Student: The target is ATP synthase subunit delta from Hydrogenimonas: MEMLVAKRYVKALMEAVGDKKVSATTKSLEKIAKAFEDKKFAELMISPEVKKSQKEELVLAIAGEKCDPKIANFIRVLNLHGRLGLIPEVVNLLQKELQRRSNRYEGVVESSTRLEKKLLGELEKSLSKYVNATVVLRQVKAEGEGIKVVIEDLGLEASFSKERVASDMINHILKAL

The starting design is a 68-residue minibinder: SESLPVLAARFLERHPDLDFNAFRDAFLREFGIENTDDIELELLAEYIRNPPGTSDGKAAAARRAAAQ

Predicted complex (target, then binder):
């Protein structure tokens, strides 16, 4: 329940600030998340007896005068819904997203028929967009039928029937672009 | 026709004092839009992007008051 709610706020925040600012946004919110490590502060932020305006003032003071107005508005929305306590989880999710974006994943294309280098490059680009990370593929000859793409570190596996996919394989890849 | 983010941004310019819940409800009513999880996410993103009644002076004044 809380994780699903936090994911929605993170998605909205990332859309609002744009990809280039996710790192800076995360850094700003980390100051606030660190304050939640103090048990008295954490209790104050979840207390129904503390006015929302007081909670907002304390959190914005931690964020500082250089705080992006969009981040301040994000804090106000969380506070409106009584969800300032989600800030540590929001930061965790943002940190994981930044780690995912910086990660380079190696994958394997298993097929009985060698794919052309040009096609392999286009597949790398399509998969990289799909997983929002850098994907590098190498080919391995396999005796099974069809084409299998495996990226173990992401738990990603896609299989294509050679008989079904052969006529549309290029179109499938281009459609994914 | 105009996209949801554009309509939402213009609505927020006309109604700079609404909190998110008031904005969402008024916007959906004015345009006759049935809410879904995807629509609420778009409105939330647009609200965050367009801080209501914004000036650096207002944000700075609020932070100074909170620091006292």
């Amino acid at each position: 329940m809380e994780m699903l709610v936090a994911k929605r706020y993170v998605k909205a925040l990332m859309e609002a600030v744009g990809d280039k600012k996710v790192s800076a946004t995360t850094k700003s919110l980390e100051k606030i998340a660190k304050a939640f490590e103090d048990k008295k502060f954490a209790e104050l932020m979840i207390s129904p007896e503390v006015k929302k305006s007081q909670k907002e003032e304390l959190v914005l003071a931690i964020a500082g005068e250089k705080c992006d107005p969009k981040i301040a508005n994000f804090i106000r929305v969380l506070n409106l819904h009584g969800r300032l306590g989600l800030i540590p989880e929001v930061v965790n999710l943002l940190q994981k997203e930044l780690q995912r974006r910086s990660n380079r994943y190696e994958g394997v294309v298993e097929s009985s028929t060698r794919l052309e280098k040009k096609l392999l490059g286009e597949l790398e680009k399509s998969l990289s967009k799909y997983v929002n990370a850098t994907v590098v593929l190498r080919q391995v000859k396999a005796e099974g039928e069809g084409i299998k793409v495996v990226i173990e570190d992401l738990g990603l596996e896609a299989s294509f029937s050679k008989e079904r996919v052969a006529s549309d394989m290029i179109n499938h890849i281009l459609k994914a672009l | 026709s105009e996209s949801l983010p554009v309509l939402a941004a213009r609505f927020l310019e006309r109604h700079p004092d609404l909190d998110f819940n008031a904005f969402r409800d008024a916007f959906l009513r004015e345009f006759g839009i049935e809410n879904t999880d995807d629509i609420e996410l778009e409105l939330l993103a647009e609200y965050i992007r367009n801080p209501p009644g914004t000036s650096d002076g207002k944000a700075a004044a609020a932070r100074r008051a909170a620091a006292q």

How does it sit?

Tutor: Its third helix lies against a helical patch of the target, with binder Leu44 and Ile48 reaching target residues such as Ala12, Leu13 and Val77. Alongside, binder Asp19, Phe20 and Asn21 meet target Leu80 and His81. All structures and binding outcomes here are computed, not measured.

Student: Binder Phe20 rests against target His81, while binder Arg63 grazes target Glu65. How do you rate Phe20→Arg + Arg63→Tyr?

Tutor: Very harmful, by prediction. No reliable bound arrangement emerges. Losing an aromatic contact may matter, but either swap could be responsible.

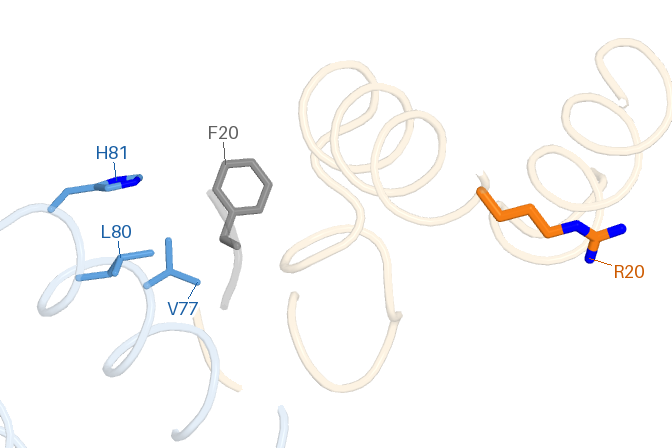
Phe20→Arg overlaid on the earlier pose near target Val77, Leu80 and His81, with the old side chain gray, the new orange and the target blue. Here and below, any dashes link polar atoms that lie close in one sampled model; the discussion ignores those that don't recur across predictions.

Student: Binder Arg49 hydrogen-bonds to the backbone of target Glu15 and touches Ala16. Does Arg49→Tyr retain less affinity than the running best?

Tutor: Yes, far less is predicted, and its placement is uncertain. Tyrosine probably cannot reproduce arginine's flexible reach and positive charge beside that glutamate.

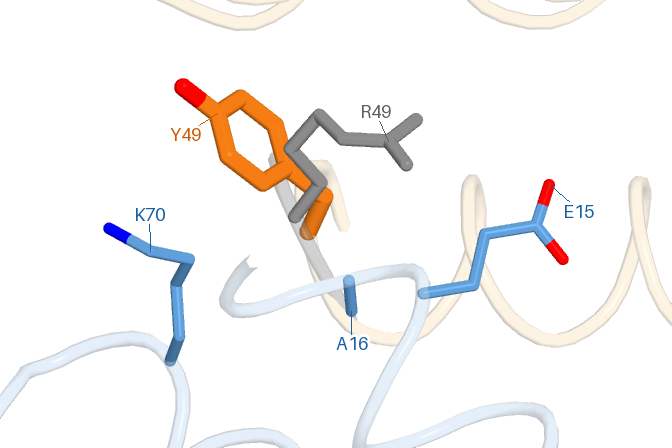
Arg49→Tyr beside target Glu15, Ala16 and Lys70.

Student: The binder's loop residue Pro51 contacts target Pro69 and Asn73; binder Ala66 has no steady partner. Does Pro51→Ile + Ala66→His improve or worsen binding?

Tutor: It greatly worsens predicted binding, leaving no trustworthy pose. Branched isoleucine may fit the loop poorly, though the swaps aren't separated.

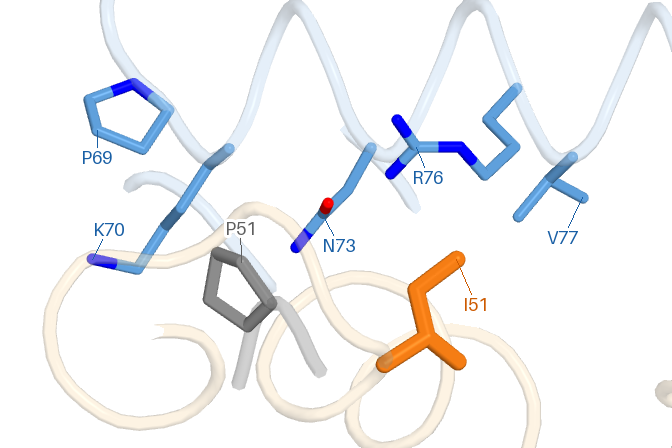
Pro51→Ile near target Pro69, Lys70 and Asn73.

Student: At those binder positions near target Pro69 and Glu65, does Pro51→Gln + Arg63→Lys make a weaker binder?

Tutor: Yes, much weaker in the prediction, with no settled placement. Lysine preserves the charge, so I suspect the glutamine, without proof.

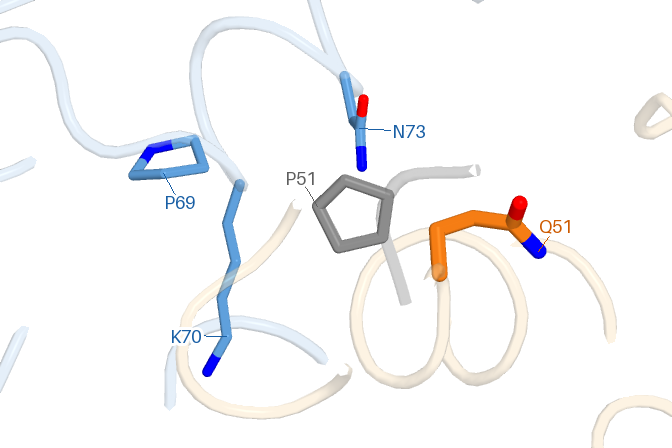
Pro51→Gln near target Pro69, Lys70 and Asn73.

Student: Binder Leu41 leans on target Lys11 and Ala12. True or false: Leu41→Glu costs some binding.

Tutor: True, a large loss is predicted. Glutamate might seem suited to a neighbouring lysine, but in this design it yields no dependable complex, so contacts can't explain the result.

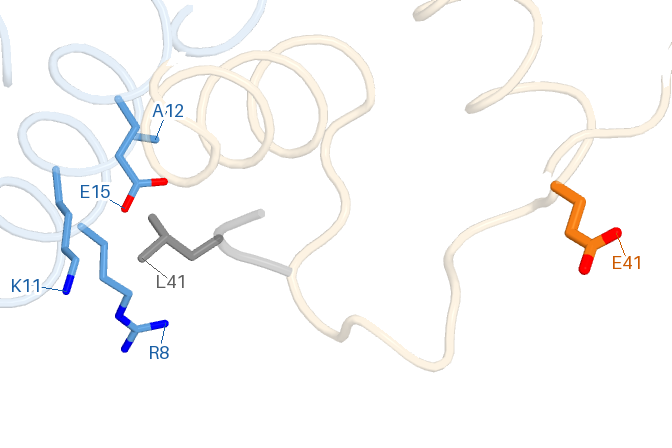
Leu41→Glu overlaid on the earlier pose near target Arg8, Lys11 and Ala12.

Student: Binder Ala45 sits against target Ala12 and Glu15, and binder Phe20 against target His81. Your rating for Phe20→Arg + Ala45→Arg?

Tutor: Severely harmful, the prediction suggests, with the docking unresolved. Arginine could crowd alanine's small space, but the other swap confounds that reading.

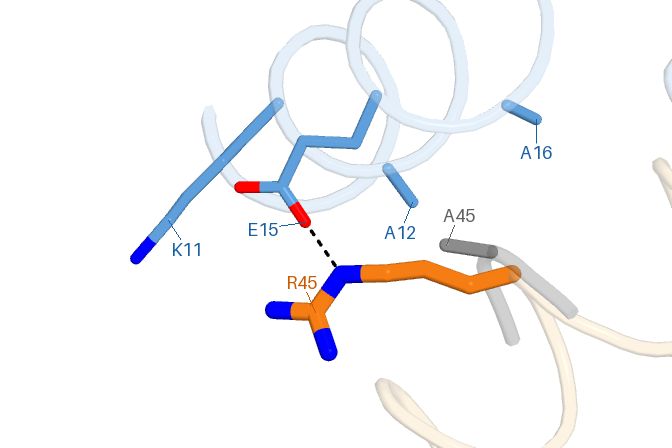
Ala45→Arg near target Ala12, Glu15 and Ala16.

Student: Binder Ile48 nestles among target Ala12, Leu13, Ala16, Lys70 and Phe74, and binder Asn50 brushes target Asn73. Does Ile48→Val + Asn50→Pro retain less affinity?

Tutor: Yes, far less is expected, and no convincing pose appears. Valine may underfill the pocket, or proline may distort the helix end.

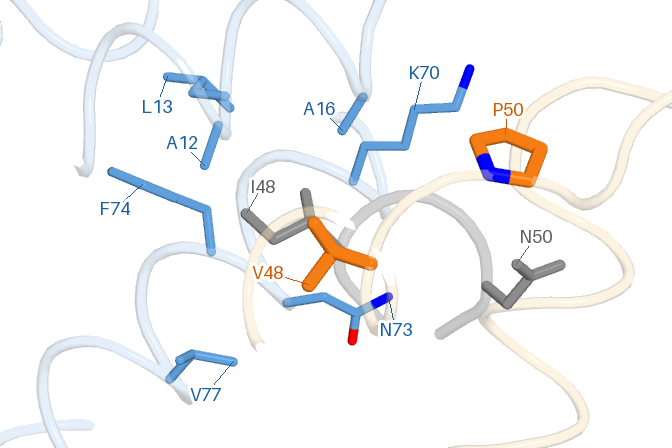
Ile48→Val + Asn50→Pro near target Leu13, Ala16, Asn73 and Phe74.

Student: Binder Tyr47 touches target Val77 and Asn73, with a backbone hydrogen bond to the latter, which binder Pro51 also touches. Does Tyr47→Gln + Pro51→Leu help or hurt?

Tutor: It hurts predicted binding badly, and the placement is unreliable. Losing the ring over target Val77 or enlarging the loop residue could each contribute.

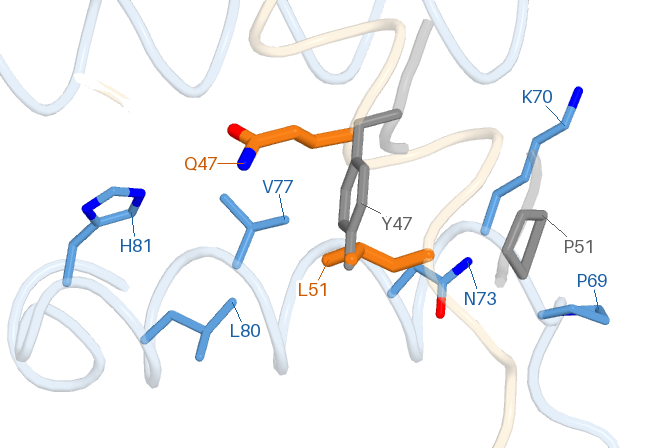
Tyr47→Gln + Pro51→Leu near target Pro69, Asn73 and Val77.

Student: Binder Ala59, in the fourth helix, has no steady target contact. I wonder whether Ala59→Gly weakens binding.

Tutor: Yes, sharply, as modelled, with no firm pose. The interface offers no explanation; glycine may destabilize the binder's own helix.

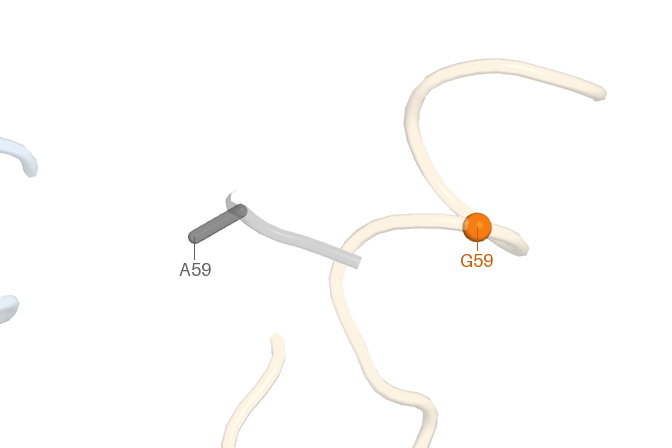
Ala59→Gly overlaid on the earlier pose, with no target residue close enough to draw.

Student: Back to binder Pro51, against target Pro69 and Asn73. True or false: Pro51→Met alone costs binding.

Tutor: True, the predicted loss is large, and the binder finds no clear seat. This swap stands alone, suggesting that the loop accommodates a long side chain poorly.

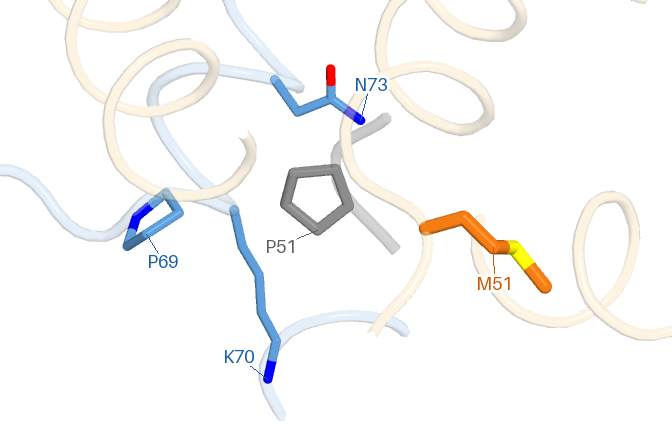
Pro51→Met overlaid on the earlier pose near target Pro69, Lys70 and Asn73.

Student: How would you rate Leu41→Glu + Pro51→Gly, changing the binder's contacts with target Lys11 and Ala12, and with Pro69 and Asn73?

Tutor: Beneficial, by prediction, so this mutant becomes the running best. Binder Glu41 keeps both contacts and forms a salt bridge with target Lys11. Binder Gly51 only skims target Asn73, which gains a backbone hydrogen bond with binder Ile48 but loses packing against Tyr47. Binder Phe20 also reaches target Val77.

Since Leu41→Glu alone fared badly, glycine makes the difference in this pairing, perhaps by letting the loop relax. Whether it would help alone is unknown.

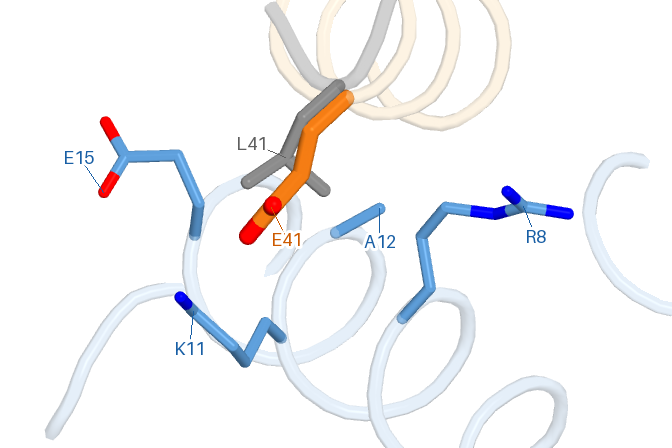
Leu41→Glu beside target Arg8, Lys11, Ala12 and Glu15.

Student: Binder Ile39 makes no steady target contact. Does Ile39→Val retain less affinity than the running best?

Tutor: No, it is predicted to hold more, and joins Glu41 and Gly51 in the new running best. Valine has no steady contact either, but binder Asp37 gains a salt bridge with target Arg8, while binder Leu44 leaves target Ala12. The smaller side chain may subtly reposition the helix.

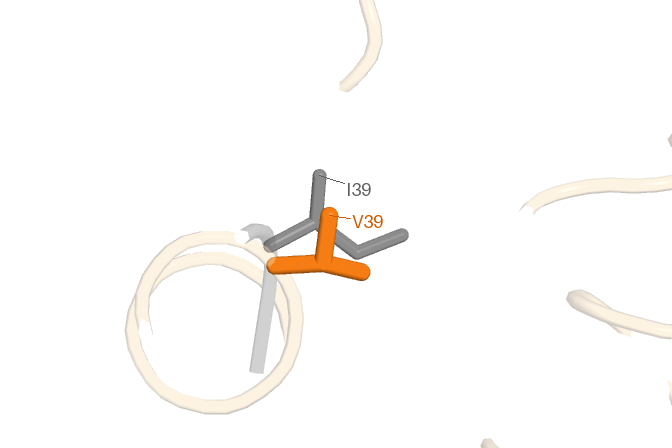
Ile39→Val, with no target residue close enough to draw.

Student: Binder Asp37 now pairs with target Arg8, and binder Ala45 meets target Ala12 and Glu15. Does Asp37→Glu + Ala45→Phe improve or worsen binding?

Tutor: It worsens it greatly, in the model. Binder Glu37 loses the salt bridge, and Phe45 lies on target Glu15 and Ala16. Despite added packing by binder Leu44 and Tyr47, Arg49 loses its hydrogen bond to target Glu15, and binder Glu41 leaves target Lys11. The ring may displace the helix, though either swap could be at fault.

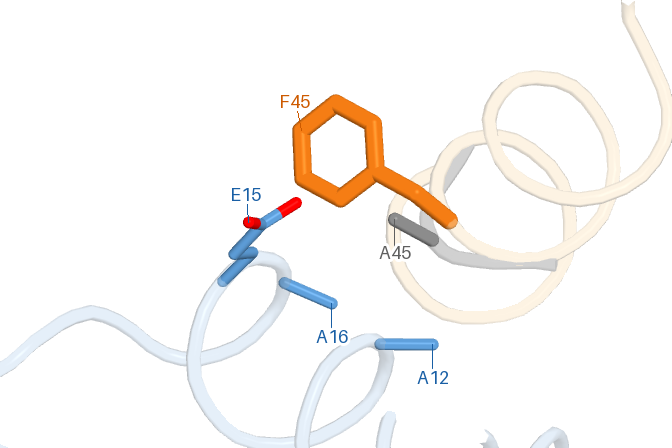
Ala45→Phe against target Ala12, Glu15 and Ala16.

Student: In the running best, binder Glu41 rests on target Arg8 and Lys11. Might Glu41→Asp make a weaker binder?

Tutor: Not weaker, just about equivalent by prediction, so glutamate stays. Aspartate forms a salt bridge with target Arg8, perhaps offsetting the lost packing.

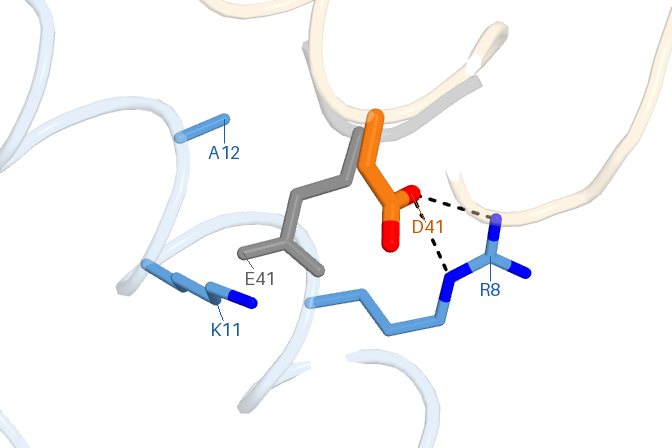
Glu41→Asp near target Arg8, Lys11 and Ala12.

Student: Binder Phe20 covers target Val77 and His81, and binder Gly53 lightly touches target Pro69. True or false: Phe20→Arg + Gly53→Gln costs binding.

Tutor: True, a heavy loss is expected, with no credible pose. Every mutant containing Arg20 fares badly, suggesting that charge suits this patch poorly, though each carries a second swap.

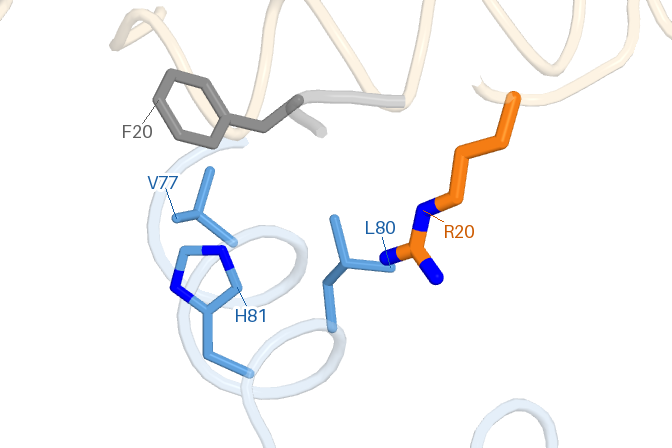
Phe20→Arg overlaid on the earlier pose near target Val77, Leu80 and His81.

Student: Please rate Phe20→Val + Glu41→Val, at the binder's contacts with target Val77 and His81, and with Arg8 and Lys11.

Tutor: Harmful, the prediction says. Both valines keep those neighbours, and binder Val41 and Leu44 gain packing. However, binder Tyr47 loses its backbone hydrogen bond to target Asn73, and binder Glu42 approaches the like-charged target Glu15. Those shifts may outweigh the gains; neither swap is isolated.

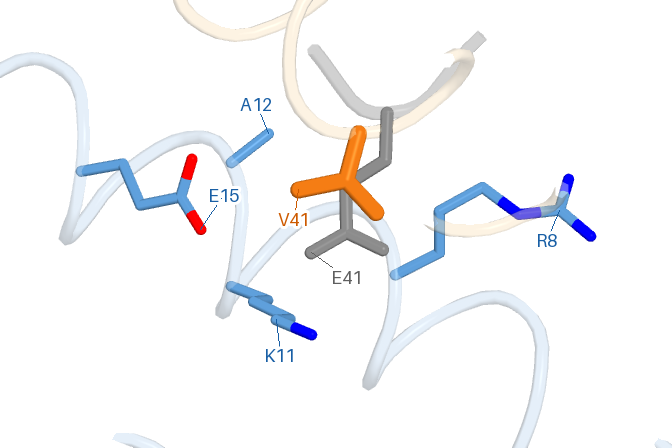
Glu41→Val near target Arg8, Lys11, Ala12 and Glu15.

Student: Does Glu41→Arg, reversing the binder's charge beside target Arg8 and Lys11, retain less affinity?

Tutor: No, predicted affinity is about the same, and the running best stands. Arginine touches target Lys11 and Ala12 and forms a salt bridge with Glu15, while binder Leu44 regains target Ala12. With both charges nearby, either sign can apparently find a partner.

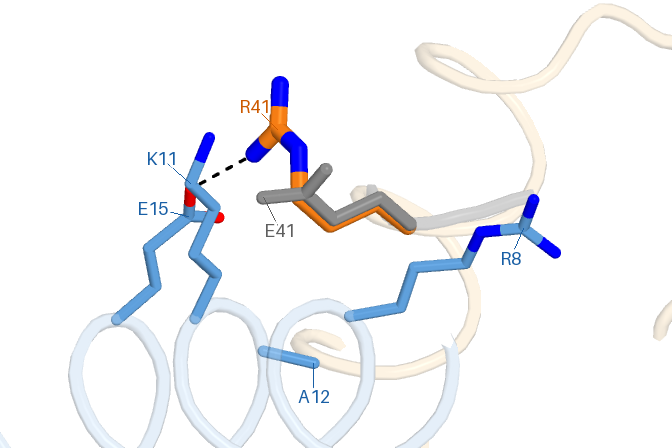
Glu41→Arg near target Arg8, Lys11, Ala12 and Glu15.

Student: Which design is best overall?

Tutor: The one carrying Ile39→Val + Leu41→Glu + Pro51→Gly, with a confidently modelled interface and far better predicted binding than the start: SESLPVLAARFLERHPDLDFNAFRDAFLREFGIENTDDVEEELLAEYIRNGPGTSDGKAAAARRAAAQ

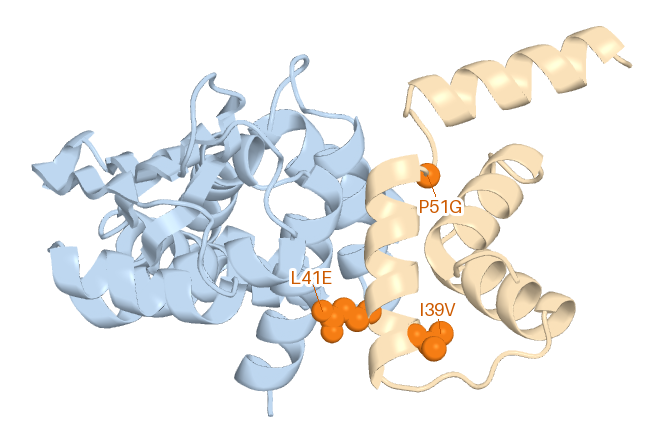
The final complex, with the target pale blue, the binder pale orange and side chains differing from the start as orange spheres.

Student: What does this target want from a binder?

Tutor: The predictions favor a hydrophobic centre with polar edges. Binder Ile48 fills the site around target Leu13 and Phe74, Leu44 meets target Tyr9, and binder Phe20 and Tyr47 cover target Val77. Binder Asp19 and Asn21 flank target Leu80, and binder residues 47, 48 and 52 make backbone hydrogen bonds to target Asn73.

At the edges, they favor binder Asp37 facing target Arg8 and binder Arg49 facing target Glu15. Binder position 39 prefers valine to isoleucine, and with that and Gly51 in place, position 41 accepts glutamate, aspartate or arginine.

They argue against tyrosine at binder position 49, glycine at 59, larger side chains at 51, and Glu41 while Pro51 remains. On evidence from paired swaps only, they also discourage arginine at 20, bulk at 45 and shrinking Ile48.